The target is a bacterial NUDIX domain-containing protein.

Target sequence: MNQKKLSSGIAILYWDVKNSEYLYLLLKAYQYWDFPKGMVEKNETPLQAAKREVQEETAIEELDFRWGEIYKETGPYRAGKVARYYIAQVNSCDVSLLANPETGKPEHQDYKWFRFGEANSIVSPRVKSVLLWVNSIVSQPQDNS

Starting binder sequence: SDEAIFQYYKKNPDAFGAIIQKMLRLGVINEEQDESIFADSPRDFLNDEDDRKLFLSLLSKLEAAQ

Predicted starting complex, target first:
Amino acid sequence: MNQKKLSSGIAILYWDVKNSEYLYLLLKAYQYWDFPKGMVEKNETPLQAAKREVQEETAIEELDFRWGEIYKETGPYRAGKVARYYIAQVNSCDVSLLANPETGKPEHQDYKWFRFGEANSIVSPRVKSVLLWVNSIVSQPQDNS
Amino acid sequence: SDEAIFQYYKKNPDAFGAIIQKMLRLGVINEEQDESIFADSPRDFLNDEDDRKLFLSLLSKLEAAQ
Repeated sequence: MNQKKLSSGIAILYWDVKNSEYLYLLLKAYQYWDFPKGMVEKNETPLQAAKREVQEETAIEELDFRWGEIYKETGPYRAGKVARYYIAQVNSCDVSLLANPETGKPEHQDYKWFRFGEANSIVSPRVKSVLLWVNSIVSQPQDNS
Repeated sequence: SDEAIFQYYKKNPDAFGAIIQKMLRLGVINEEQDESIFADSPRDFLNDEDDRKLFLSLLSKLEAAQ
């Protein structure tokens, strides 16, 4: 049985009413843009870890899982590492890059709400596979009841 | 010490980014290896025992390449 190291995160979407399109929240760590994510810790589920990492990295607490608790995984990409991504919507673009208590500094140096095409042009091939999957789900007509 | 190296890069994300770019520039790693190796946050990367060993190996190769 291969030991799996699992990171868990959330592709966070905001509906831009003005332009009738979703914006995607990406965070920048050194030269890479990715969705908020981090390692699943002992005694938590992957979804619990994803919510915790989002709160720790962006201060976002209110997440709407209107597409369900579905996910996509990427990898293994090295030493058995896998990254899992859920999907959620938020009602506000407010983001704060909070300091990591261990270091006193944020883990990420920037963030942006990207239009799909912008996000698609800047993320790695691994993250692009997640972006395409999310886009295919959220571009379908849905019941918002 | 090895621990001092890890603590330095945890506290200095600009330096962490710069050393990765230098590894790419000098051919110590290529683009596929870059994302494959450094997909995690610096905190998660520099707290993992296997990643720590890999990082030290890459630093050694970088020194040899200069």

All structures and changes in binding described here are computed predictions, not measurements.

## Trial 1: Positions 21 and 35

The edits Gln21Thr and Glu35Trp together are predicted to destabilize binding. In the binder's third helix, Glu35 hydrogen-bonds to target Tyr32 and Ser124 and forms a salt bridge with Arg126. Tryptophan retains only packing against Tyr32, and the binder shifts. A new hydrogen bond from binder Thr21 to target Gln31 apparently cannot compensate. The starting design remains the parent sequence, on which the next trial is built.

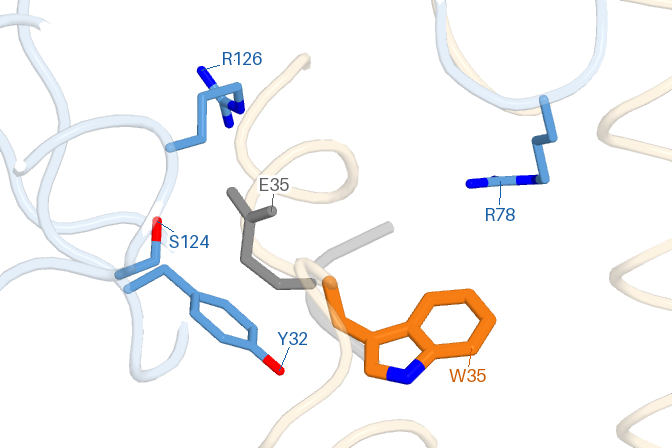
Glu35Trp is shown with the old side chain in gray, the new one in orange, and target Tyr32, Arg78, Ser124 and Arg126 in blue. Only one of the repeated predictions is pictured each time, with dashes for its possible hydrogen bonds; the discussion ignores those that don't recur across predictions.

## Trial 2: Position 11

With Lys11Arg, modelled binding appears essentially unaffected. This first-helix lysine only grazes target Thr103 and Lys105. Arginine preserves the charge and adds a backbone hydrogen bond with Lys105, perhaps offset by hydrogen bonds lost at binder Glu35. The edit is not kept.

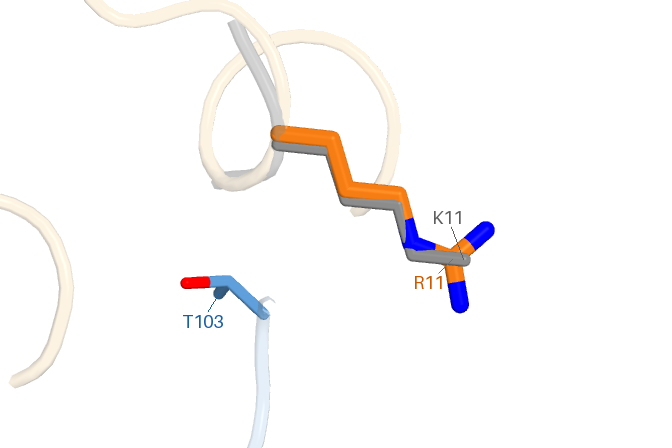
Lys11Arg is shown with target Thr103.

## Trial 3: Positions 20 and 54

Ile20Gln with Leu54Tyr points to a loss of predicted affinity. Binder Ile20 rests against target Tyr30, a nonpolar contact that polar glutamine largely gives up. Tyrosine at binder position 54 lies against target Arg78, as leucine does. Several hydrogen bonds disappear elsewhere, and neither edit can be blamed alone. Both are dropped.

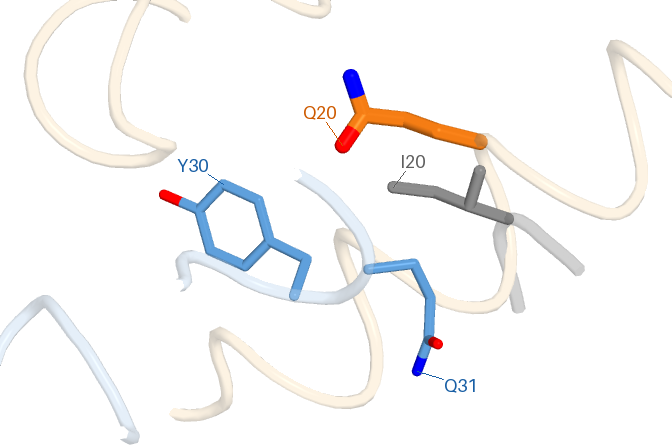
Ile20Gln is shown with target Tyr30 and Gln31.

## Trial 4: Positions 44 and 48

After Asp44His and Asp48Phe, computed binding is worse than that of the parent sequence. Binder Asp44 hydrogen-bonds to the backbone of target Met39, while binder Asp48 pairs with the positive charge of target Lys5. Both new rings offer only packing, which seems a poor substitute for these polar interactions. The aspartates stay.

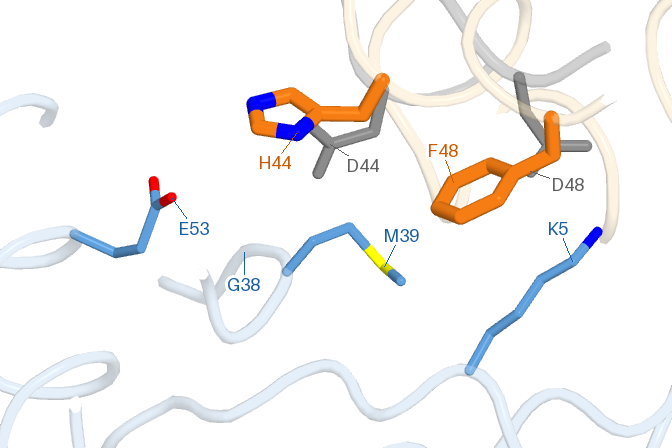
Asp44His and Asp48Phe are shown with target Lys5, Gly38, Met39 and Glu53.

## Trial 5: Position 34

Predicted affinity following Asp34Phe turns out much higher. In the binder's third helix, Asp34 hydrogen-bonds to target Gln31 and Tyr32. Phenylalanine forfeits those bonds but extends the packing across target Tyr30, Gln31 and Tyr32. This aromatic, uncharged patch plausibly prefers a neutral partner, since taking a carboxylate out of water is costly. The variant becomes the parent sequence.

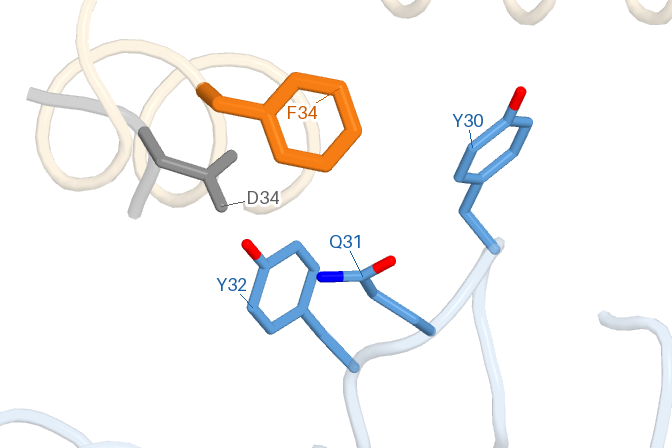
Asp34Phe is shown with target Tyr30, Gln31 and Tyr32.

## Trial 6: Positions 13 and 35

For Pro13Leu with Glu35Gln, the predicted effect on binding is neutral. Binder position 13 trades contact with target Thr103 for contact with Glu107 and a backbone hydrogen bond to Tyr30. Binder Gln35, like glutamate, lies against target Tyr32 and hydrogen-bonds to Ser124, suggesting that shape and polarity matter more here than charge. Neither edit is retained.

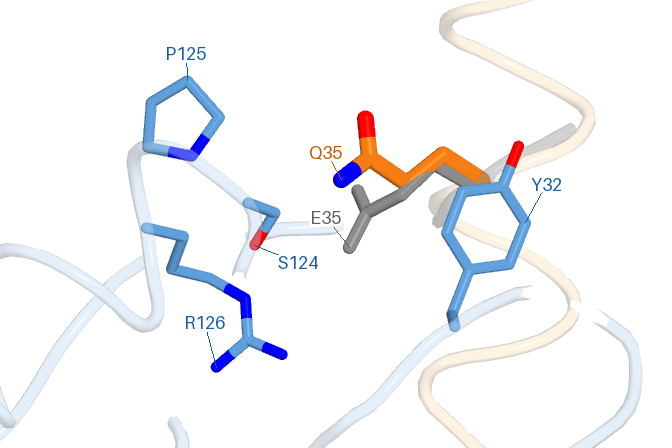
Glu35Gln is shown with target Tyr32, Ser124, Pro125 and Arg126.

## Trial 7: Position 21

In the presence of Gln21Asn, predicted binding is greatly diminished. From the binder's second helix, Gln21 touches and hydrogen-bonds to target Tyr30. Asparagine, one methylene shorter, engages target Gln31 instead, and the salt bridge from binder Asp14 to target Lys105 disappears. The shorter reach may unsettle the surrounding interface. Glutamine stays.

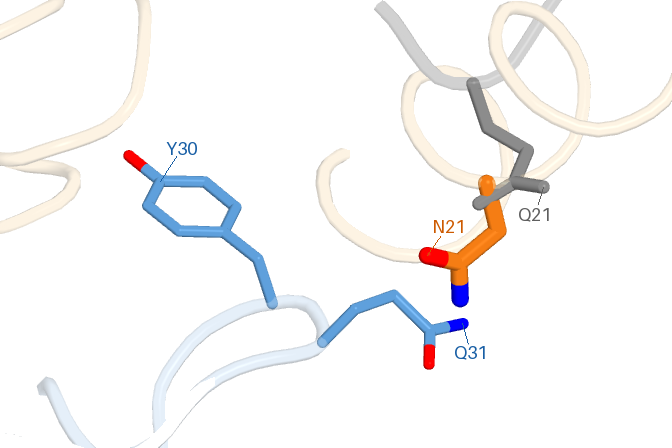
Gln21Asn is shown with target Tyr30 and Gln31.

## Trial 8: Positions 18 and 50

Ala18Tyr with Asp50Tyr registers little change in computed affinity. Binder Ala18 only brushes target Tyr30, and its replacement finds no lasting partner. Binder position 50 exchanges a salt bridge with target Lys5 for packing against Ala79, possibly an even trade. The parent sequence stands.

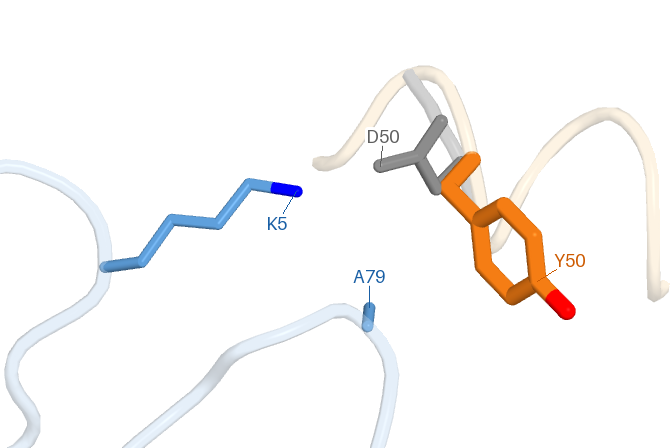
Asp50Tyr is shown with target Lys5 and Ala79.

## Trial 9: Position 45

Binding after Phe45Gln is expected to be far worse than that of the parent sequence. Phe45, in the binder's fourth helix, lies against target Arg78, whereas glutamine makes no stable contact and the binder changes position. Aromatic rings pack well against arginine, so this one probably helps seat the binder. The edit is discarded.

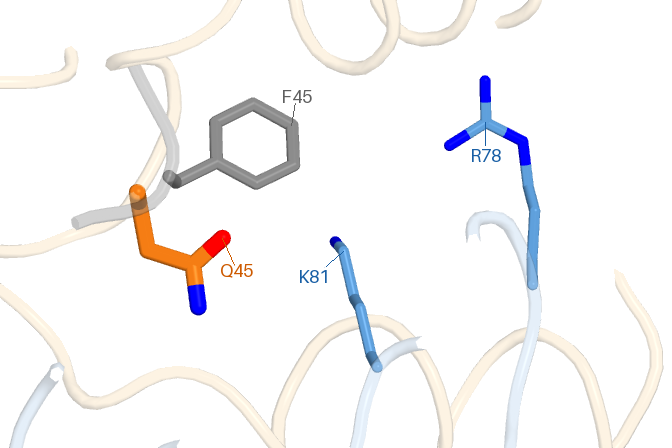
Phe45Gln is shown with target Arg78 and Lys81.

## Trial 10: Positions 13 and 44

Modelled affinity following Pro13Val and Asp44Glu comes out about the same. Binder Val13 gives up target Thr103 for a backbone hydrogen bond with Tyr30. Binder Glu44 reproduces the aspartate's hydrogen bonds with target Met39 and Lys81, and its proximity to negatively charged Glu53. Either acid therefore seems to fit. Neither edit is carried forward.

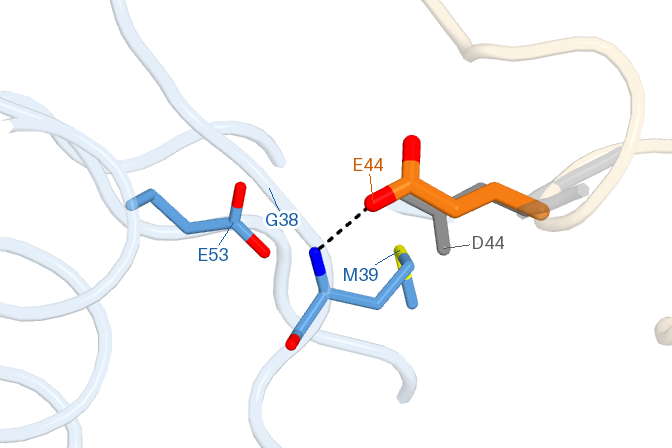
Asp44Glu is shown with target Gly38, Met39 and Glu53.

## Trial 11: Position 41

The computed verdict on Ser41Val is that it destabilizes binding. This loop serine scarcely reaches target Glu107, while valine presses against it. However, binder Arg43 loses its salt bridge with target Glu41, and binder Asp44 its backbone hydrogen bond with target Lys81. A branched, nonpolar residue may fit poorly just ahead of the fourth helix. Serine stays.

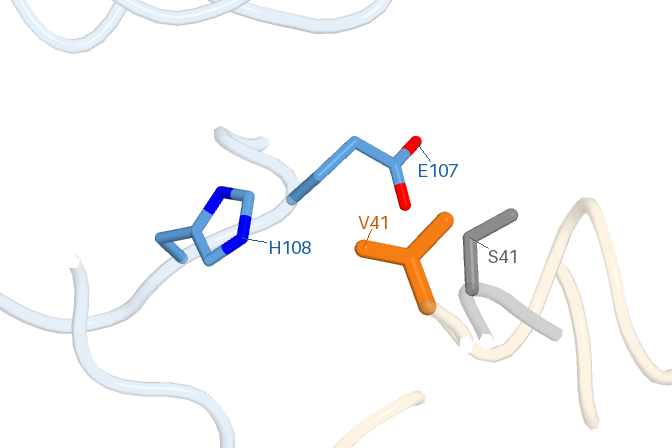
Ser41Val is shown with target Glu107 and His108.

## Trial 12: Position 54

With Leu54Trp, modelled binding appears sharply diminished. Leu54, in the binder's fifth helix, touches target Arg78 only lightly. Tryptophan makes fuller contact, but the binder moves, separating its Phe34 from target Gln31 and its Asp14 from target Lys105. The large ring probably crowds the site, consistent with the earlier Leu54Tyr variant. The edit is dropped.

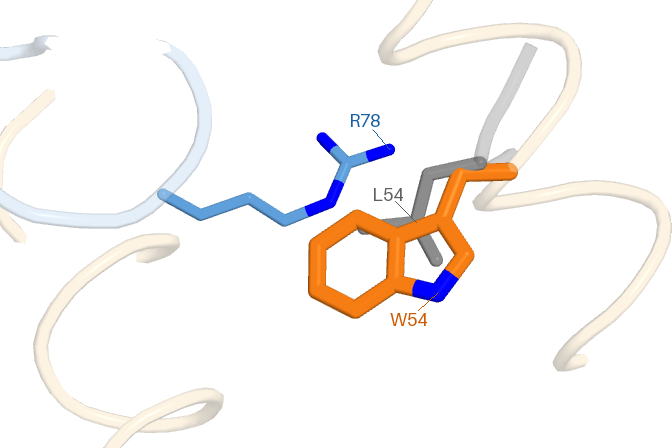
Leu54Trp is shown with target Arg78.

## Trial 13: Positions 34 and 43

Phe34Gln with Arg43Gly signals a gain in predicted affinity. Binder Gln34 covers less of the aromatic patch than phenylalanine, but restores a hydrogen bond to target Tyr32 without restoring a charge. Binder Gly43 gives up the salt bridge with target Glu41, while neighboring binder Asp44 no longer sits near the like charge of target Glu53. Either the hydrogen bond or reduced repulsion could contribute, and the trial cannot separate them. Both edits enter the parent sequence.

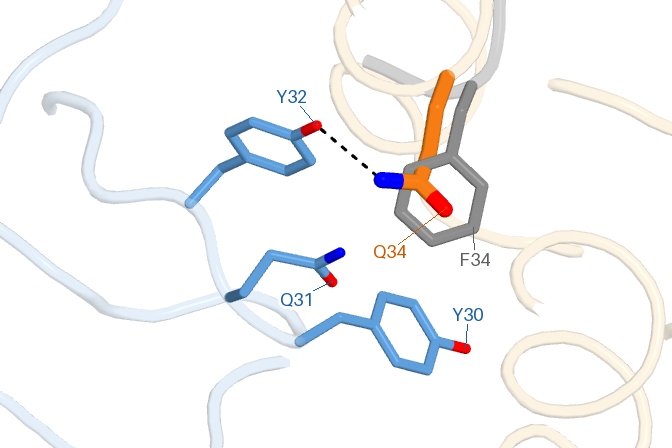
Phe34Gln is shown with target Tyr30, Gln31 and Tyr32.

## Trial 14: Positions 40 and 45

After Asp40Ser and Phe45Leu, predicted binding falls far below that of the parent sequence. The binder's loop residue Asp40 forms salt bridges with target Lys37, Arg78 and Lys81 and hydrogen-bonds to Tyr77. Serine offers only a hydrogen bond to Arg78, and binder Leu45 loses the ring's packing against that arginine. Both losses plausibly matter, and neither edit is kept.

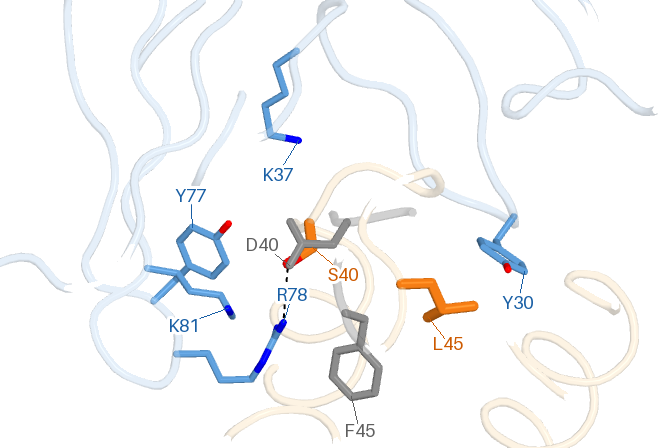
Asp40Ser and Phe45Leu are shown with target Tyr30, Lys37, Tyr77, Arg78 and Lys81.

## Trial 15: Position 51

Computed affinity following Asp51Gln turns out lower. From the binder's fifth helix, Asp51 forms salt bridges with target Arg78 and Lys81. Glutamine touches and hydrogen-bonds to Arg78, but lacks the negative charge this basic patch seems to favor. Aspartate stays.

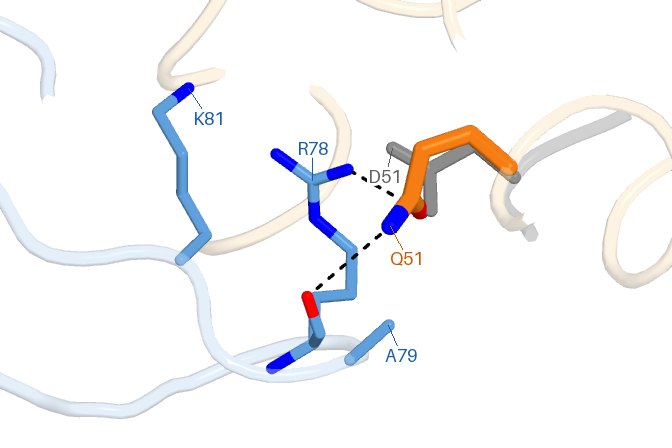
Asp51Gln is shown with target Arg78, Ala79 and Lys81.

## Trial 16: Position 39

Ala39Gly is predicted to be strongly destabilizing for binding. At the end of the binder's third helix, Ala39 sits against target Tyr77 and makes a backbone hydrogen bond with Lys37. Glycine loses both interactions, probably because removing the methyl group both reduces packing and loosens the backbone. The edit is discarded.

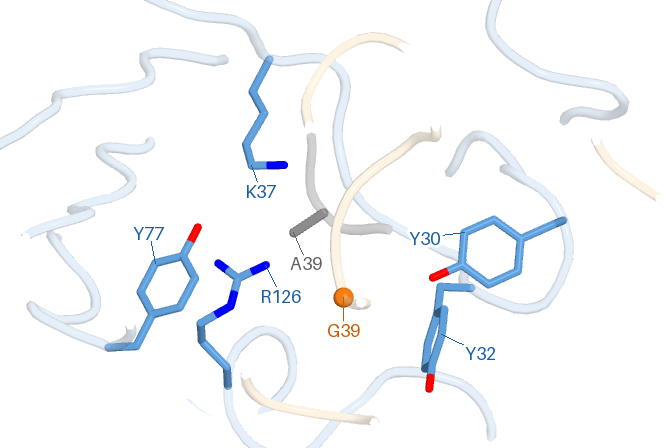
Ala39Gly is shown with target Tyr30, Tyr32, Lys37, Tyr77 and Arg126.

## What the target favors

The best design comes from trial 13. It differs from the start by Asp34Gln and Arg43Gly and is predicted to bind far better, with a confidently modelled interface.

Final binder sequence: SDEAIFQYYKKNPDAFGAIIQKMLRLGVINEEQQESIFADSPGDFLNDEDDRKLFLSLLSKLEAAQ

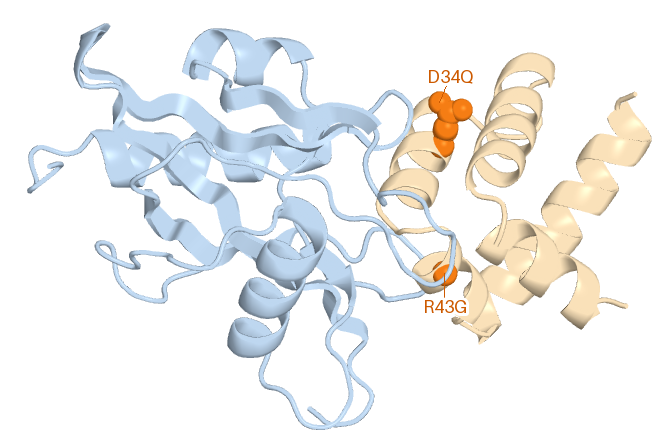
The final complex is shown with the target in pale blue, the binder in pale orange, and side chains that differ from the start as orange spheres.

Against the target's basic patch of Lys37, Arg78 and Lys81, the predictions favor acidic side chains at binder positions 40 and 51. These are supported by a small alanine at binder position 39, against target Tyr77, and an aromatic ring at binder position 45, against target Arg78. Acids at binder positions 44 and 48 also seem to suit target Met39 and Lys5, although they are only removed together.

Along target Tyr30, Gln31 and Tyr32, the predictions favor an uncharged residue at binder position 34, either phenylalanine or, alongside Gly43, glutamine. They also favor glutamine's full reach at binder position 21, and glutamate or glutamine at 35 to hydrogen-bond with target Ser124.

In the binder, they argue against bulky aromatics at 54 and probably 35, valine at 41, and glycine at 39. Positions 11, 13, 18 and 50 appear to tolerate the edits tried. Added packing is not expected to help when it displaces the binder or breaks its central polar contacts.